# Substitutions in a minibinder for a STAS domain-containing protein

Target, a STAS domain-containing protein from the Rhizobium/Agrobacterium group: MDTPKQYYESINLPDVLSIRSASELYSKFIDEFDSNDTIVVSISESAEADLSFIQLIESARRQAKADGKTFKLSMPARGSVLKVLERAGFIESFDQEDENFWLHKEVKL

Starting minibinder, 81 residues: MSSEESKKLIEKLIEAIEKKAKESPEAAEIAEKIKEKAEKVDPDEFKDVIEFLEKAAGSKLGKYAFETAEEIIEKLEKKQQ

Backbone model:
């Protein structure tokens, strides 16, 4: 889907999305939330994630909702991120809003 | 094996969270819930979640990090049944 230029910054993340990067990652999210009303996160297909990254993203979703801001992923969850979501039991508990956010699934009917 | 090392790390992290909890009643309540659930879930599966929580405590994101930590641990607990 072609996205016209809007006033937002895309957060490009490193390939290691684990507890070892967590402090830098959450500081980056805080800075973006302070500066922007729309935050888009770009996750490389080859990025390696753990549960702390899922925790970070889910925390950012809650903050964005509370602040009235838009928070999205540029691509649906894939690779390591998707595997972590599956292994931890997230997929089977997703509501429609979660499926839209994580998997880019839209209401079909 | 590494399960015993994970338990020691988690005890250390919970202790650190408890110190920060003296500064906030909300943090104290969540730390107590985490301690209860930590005995029911394989520590290797959630140690990174607890470590993130310790790092985020007291930050702008920290409130939500506590909430998501509790939810993740509950999902892990259900999968072990």

The site is largely helical. It combines hydrophobic target residues, including Ile19, Tyr26, Leu51, Leu56 and Phe90, with polar ones such as Asp50, Gln55, Ser59 and Arg62. The binder meets it with helices 3 and 4. All structures and binding effects described here are computed, not measured.

Each variant is made from and compared with the template, the best design so far. Substituted positions always belong to the binder, and substitutions are carried forward only where stated.

## The face of helix 4

The first variant has valine in place of Leu61 and lysine in place of Tyr64. Leu61 rests against target Tyr26 and Gln63, and Tyr64 against target Ser59, Arg62 and Gln63. All told, this variant is predicted to bind far more weakly. No reliable bound arrangement emerges. Valine may leave a gap and lysine may repel target Arg62, but the two effects cannot be separated.

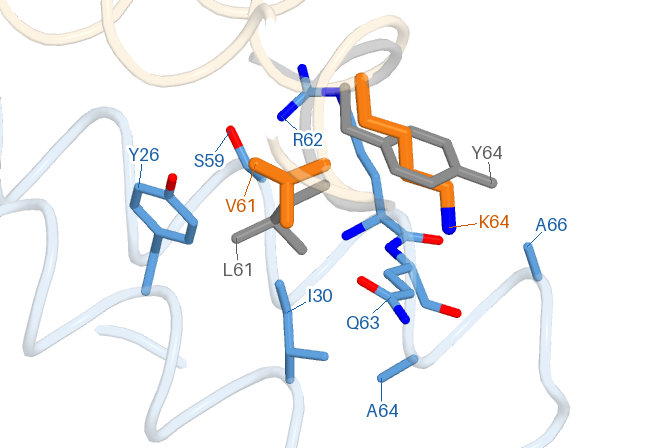
Valine for Leu61 and lysine for Tyr64, overlaid on the template's pose near target Tyr26, Arg62 and Gln63, with old side chains gray, new ones orange and target residues blue. Here and below, any dashes link polar atoms that lie close in one sampled model; the discussion ignores those that don't recur across predictions.

Methionine in place of Tyr64 removes the ring lying along target Ser59, Arg62 and Gln63. Following this substitution, the binder is expected to bind about as tightly as the template. Methionine touches the same residues and keeps the backbone hydrogen bond to target Ser59, suggesting that the ring is dispensable.

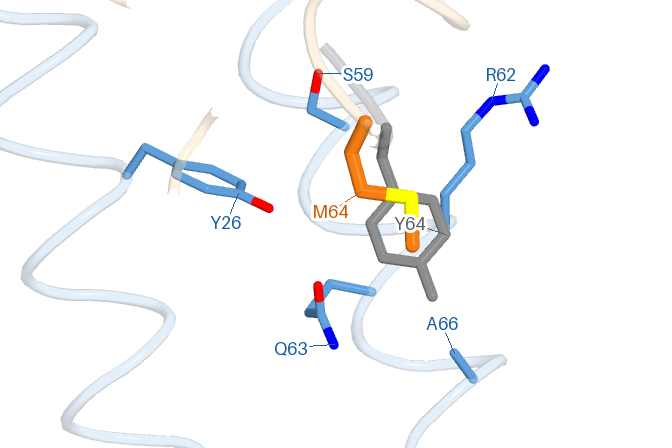
Methionine for Tyr64, with target Ser59, Arg62 and Gln63.

Proline in place of Glu71 changes a residue that forms a salt bridge with target Arg62. Its predicted effect is to reduce binding. Proline makes no lasting contact with the target, and because it lacks a backbone amide hydrogen, it probably also distorts helix 4.

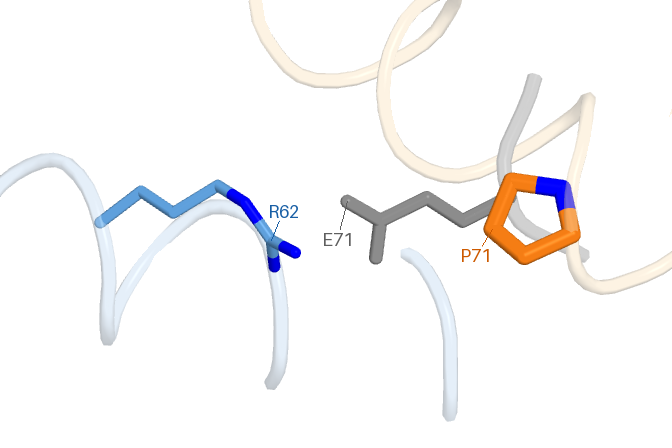
Proline for Glu71, with target Arg62.

The next variant has tyrosine in place of Thr68, which touches target Glu58 and Arg62 and hydrogen-bonds to target Ser59. Under this substitution, the modelled interface becomes weaker. Tyrosine reaches target Ile54 and Gln55 but gives up the hydrogen bond, and binder Glu67 loses its salt bridge to target Arg62. The added reach apparently does not repay those polar losses.

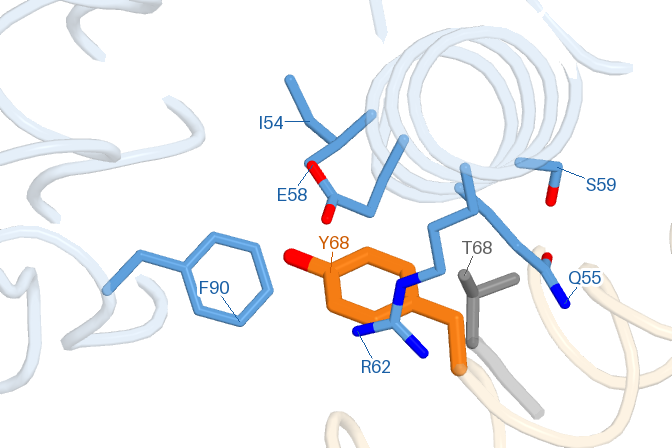
Tyrosine for Thr68, with target Ile54, Gln55, Ser59 and Arg62.

Isoleucine in place of Ala65 enlarges a residue whose only contact is a backbone hydrogen bond to target Gln55. Overall, the variant is predicted to bind more strongly, and it becomes the template. Isoleucine keeps that bond and packs against target Gln55 and Ser59, probably filling space that alanine leaves empty. Binder Asp48 also gains hydrogen bonds to the target backbone.

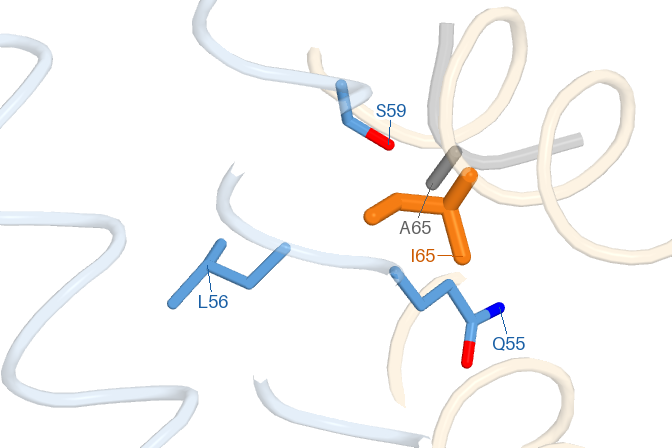
Isoleucine for Ala65, with target Gln55, Leu56 and Ser59.

## Helix 3 and the adjoining loop

Proline in place of Ala57 alters the loop between helices 3 and 4, at a residue with no persistent target contact. Following this substitution, the binder is expected to bind more tightly, and Pro57 joins Ile65 in the template. Proline lies against target Tyr26 and hydrogen-bonds to it through the backbone, although binder Asp48 loses its recently gained hydrogen bonds. Proline rings pair well with aromatic side chains, and this one may also stiffen the loop in a suitable shape.

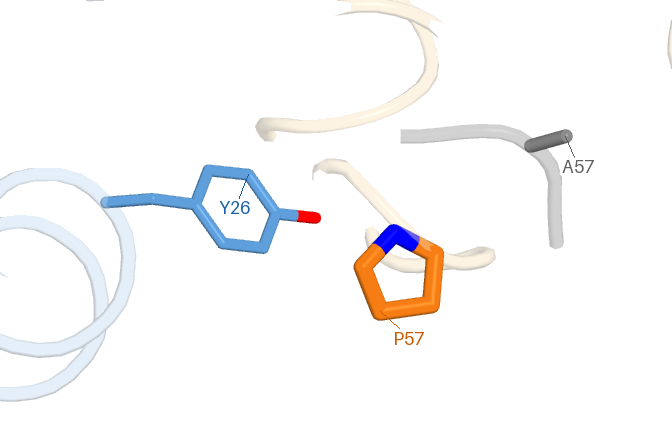
Proline for Ala57 beside target Tyr26, with the previous binder overlaid on the new pose.

Glycine in place of Asp48 removes a side chain that touches target Ile19 and sits close to the like charge of target Asp50. The computed effect is a large reduction in binding. Glycine only grazes target Ser52. Any relief of repulsion seems outweighed by lost packing and by glycine's tendency to loosen a helix.

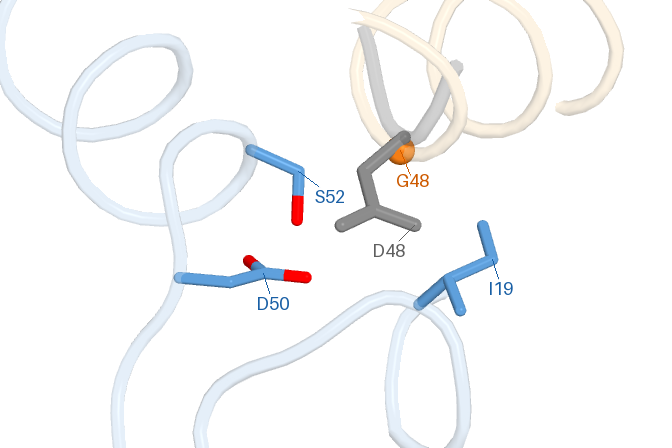
Glycine for Asp48, with target Ile19, Asp50 and Ser52.

Another variant has tryptophan in place of Phe52, which sits in a pocket formed by target Ala22, Tyr26, Ser52, Gln55 and Leu56. Under this substitution, the predicted interface becomes much weaker. The binder shifts, tryptophan touches target Ile19 instead of Tyr26, and binder Ala56 and Pro57 lose interactions with that tyrosine. The double ring is probably too large for the pocket.

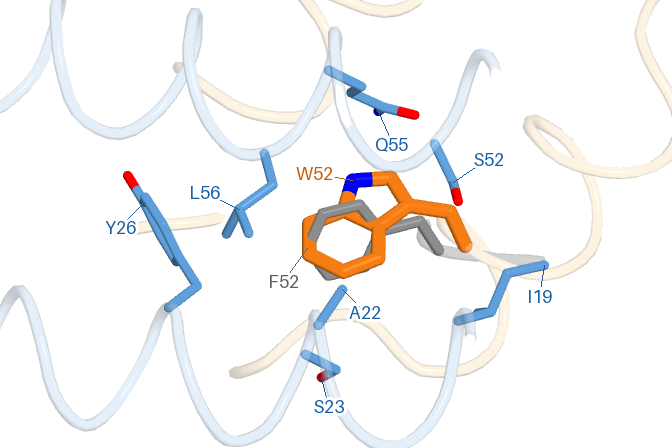
Tryptophan for Phe52, with target Ile19, Ala22, Tyr26 and Leu56.

Arginine in place of Phe52 exchanges the ring in that same pocket for a flexible, charged chain. All told, this variant is predicted to bind far more weakly. Arginine retains the ring's neighbors and adds hydrogen bonds to target Ser52, but the binder's loop loses its hydrogen bonds to target Tyr26. Burying a charge in a partly hydrophobic pocket likely costs more than the new bonds return.

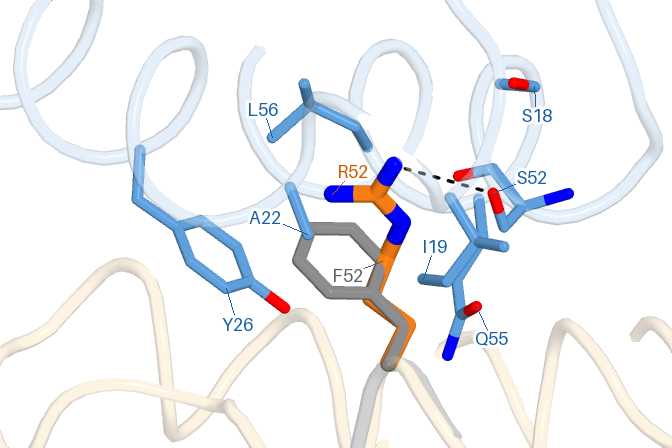
Arginine for Phe52, with target Tyr26, Ser52, Gln55 and Leu56.

## Around target Tyr26, Leu51 and Ile19

One variant combines asparagine in place of Pro57 with tyrosine in place of Leu76. Pro57 contacts target Tyr26, while Leu76 contacts target Leu51 and Ala88. Following these substitutions, the binder is expected to bind less tightly. Tyr76 keeps leucine's partners and adds a hydrogen bond between its backbone and that of target Ala88, whereas Asn57 makes no stable contact. The loop's lost hold on target Tyr26 is a plausible cause, though neither substitution is tested alone.

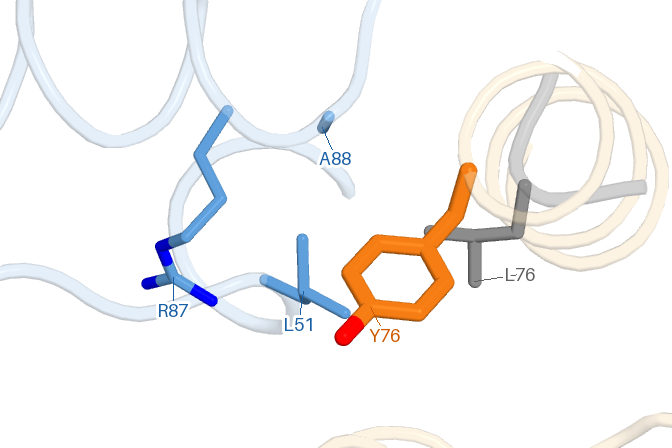
Tyrosine for Leu76, with target Leu51, Arg87 and Ala88.

Threonine in place of Leu61 changes a residue that, in this template, nestles among target Tyr26, Phe29, Ile30 and Ser59. Relative to the template, predicted binding falls sharply. The binder can no longer be placed confidently on the target. A short, polar side chain presumably cannot cover this hydrophobic patch.

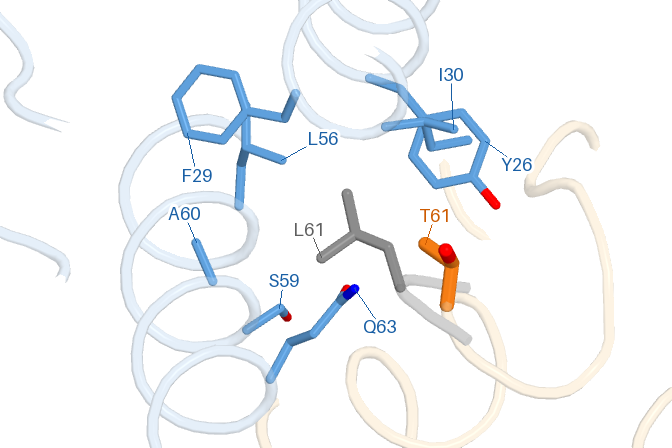
Threonine for Leu61, overlaid on the template's pose near target Tyr26, Phe29 and Ile30.

Tyrosine in place of Ile72 puts an aromatic ring where isoleucine meets target Leu51, Gln55 and Phe90. Under this substitution, the modelled interface becomes far weaker. Tyrosine has the same neighbors, but distant contacts rearrange: binder Asp48 leaves target Ile19, and binder Pro57 loses its hydrogen bond to target Tyr26. The extra bulk may disturb how the whole binder sits.

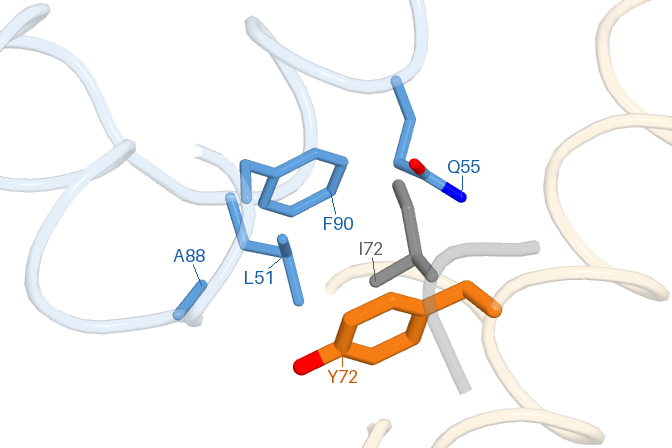
Tyrosine for Ile72, with target Leu51, Gln55 and Phe90.

Serine in place of Glu51 shortens a side chain that leans on target Ile19. On balance, the variant is predicted to bind more weakly. Serine still touches that isoleucine, but binder Asp48 no longer does. Glutamate may offer more nonpolar surface through its methylene groups, and it generally supports a helix better than serine.

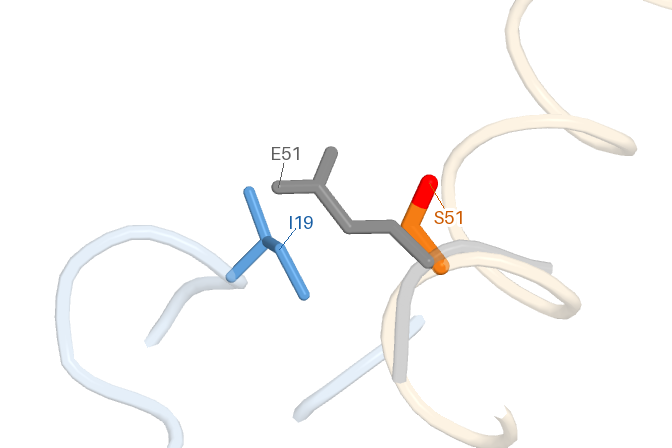
Serine for Glu51, with target Ile19.

Leucine in place of Val49 adds one carbon to a residue packed against target Leu51 and Gln55. Following this substitution, the binder is expected to bind much less tightly. Leucine touches the same residues, so the contacts do not explain the loss. The space may simply suit valine's compact shape.

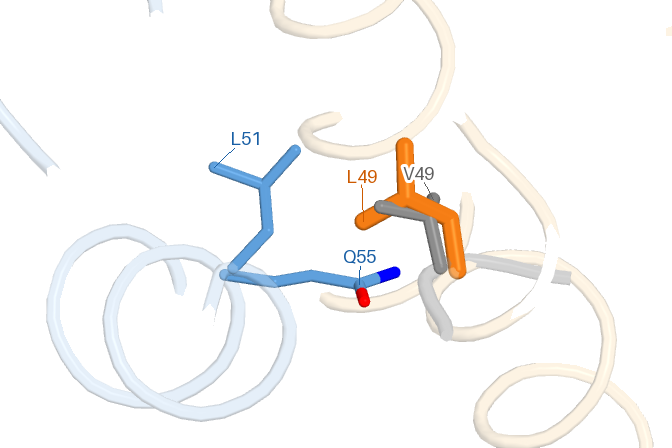
Leucine for Val49, with target Leu51 and Gln55.

Alanine in place of Leu61 puts a methyl group where leucine meets target Tyr26, Phe29, Ile30 and Ser59. The predicted effect is to reduce binding greatly. Alanine reaches only target Tyr26, and the binder's loop loses contacts with that ring. Together with the threonine and valine-containing variants, this suggests that position 61 needs leucine's reach, and that being nonpolar is not enough.

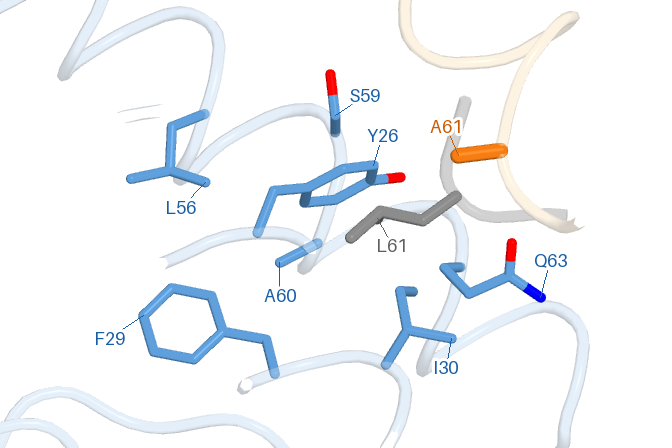
Alanine for Leu61, with target Tyr26, Phe29, Ile30 and Ser59.

## The polar rim and the central pocket

A further variant has asparagine in place of Asp48 and leucine in place of Tyr64. Asp48 touches target Ile19 and Asp50, while Tyr64 lies along target Ser59, Arg62 and Gln63. Under these substitutions, the predicted interface becomes stronger, and both enter the template. Asn48 stays against target Ile19 and hydrogen-bonds to target Asp50, while Leu64 preserves tyrosine's contacts. Trading charge repulsion for a hydrogen bond is a plausible explanation, but the gain cannot be assigned to either substitution alone.

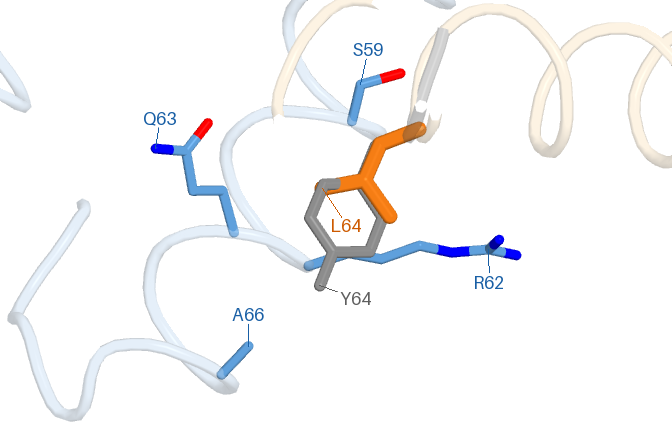
Leucine for Tyr64, with target Ser59, Arg62 and Gln63.

Arginine in place of Lys79 keeps the positive charge of a residue that forms a salt bridge with target Glu92. All told, the variant is predicted to bind essentially no differently. Arginine gives up the bridge, hydrogen-bonds to the backbone of target Arg87 and touches target Ala88. These changes appear to offset one another, and the template keeps lysine.

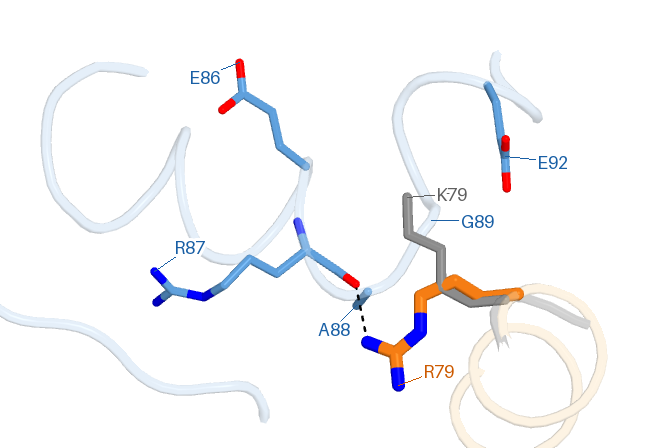
Arginine for Lys79, with target Arg87, Ala88 and Glu92.

Leucine in place of Phe52 puts a smaller hydrophobic group where the ring meets target Ala22, Tyr26, Ser52, Gln55 and Leu56. Following this substitution, the binder is expected to bind less tightly. Leucine no longer reaches target Ala22 or Tyr26, although it keeps the other contacts. Alongside the tryptophan and arginine results, this suggests a pocket suited to an uncharged side chain of phenylalanine's size.

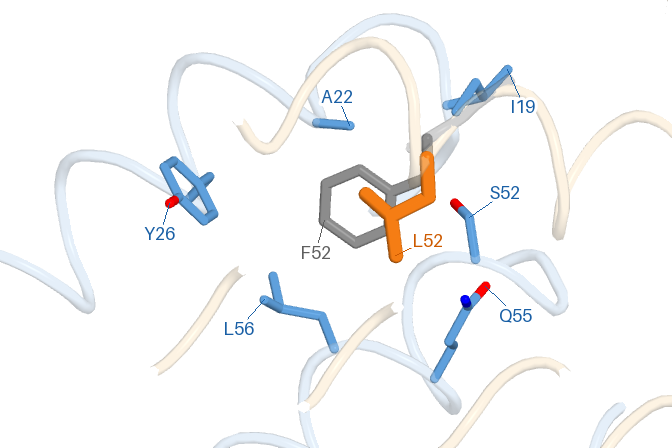
Leucine for Phe52, with target Ala22, Tyr26, Gln55 and Leu56.

Valine in place of Leu64 shortens a residue that spans target Ser59, Arg62 and Gln63. Relative to the template, the computed effect is reduced binding. Valine touches only target Ser59 and loses the backbone hydrogen bond to it. Since tyrosine, methionine and leucine all cover this stretch, valine is probably too short, and its branching next to the backbone may also suit the helix less well.

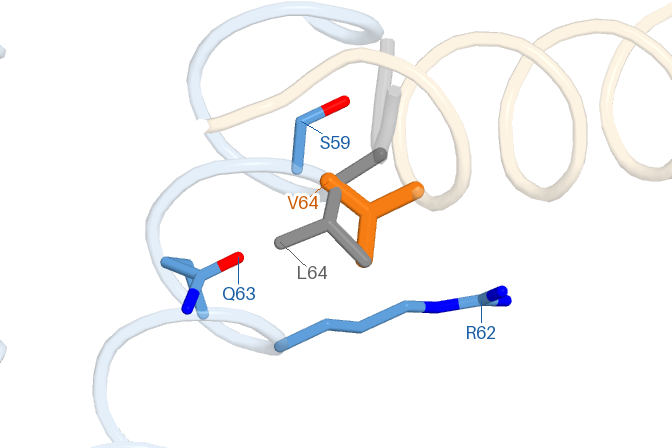
Valine for Leu64, with target Ser59, Arg62 and Gln63.

## The whole interface

The best design carries Asn48, Pro57, Leu64 and Ile65, and is predicted to bind far more strongly than the starting design, with a confidently modelled interface.

Its sequence: MSSEESKKLIEKLIEAIEKKAKESPEAAEIAEKIKEKAEKVDPDEFKNVIEFLEKAPGSKLGKLIFETAEEIIEKLEKKQQ

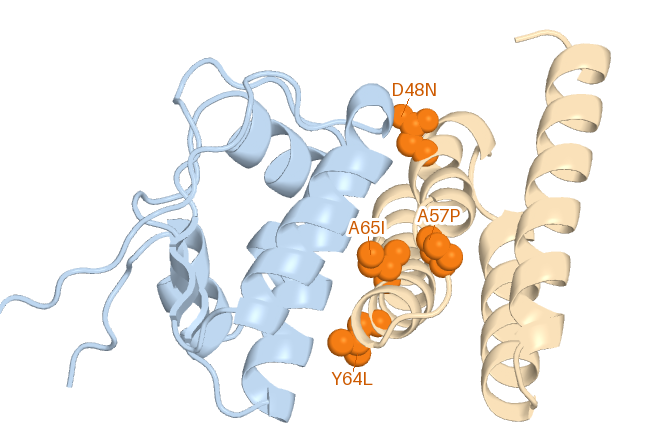
The final complex, with the target pale blue, the binder pale orange and side chains that differ from the start as orange spheres.

The predictions favor a binder with closely fitted hydrophobic side chains at the center of the interface. These are phenylalanine at position 52 between target Tyr26 and Leu56, leucine at 61 against target Tyr26 and Ile30, and valine at 49 and isoleucine at 72 against target Leu51 and Gln55. They also favor isoleucine over alanine at binder position 65, and a loop proline at 57 that engages target Tyr26. Binder position 64 appears to need length, but not a ring.

Around this center, the favored binder has asparagine at 48 facing target Asp50, threonine at 68 bonded to target Ser59, and glutamates at 51 and 71 meeting target Ile19 and Arg62, respectively. Either lysine or arginine serves at 79. The predictions argue against shortening Leu61, enlarging Val49, Thr68 or Ile72, resizing or charging Phe52, and placing glycine at 48 or proline at 71 within the binder's helices.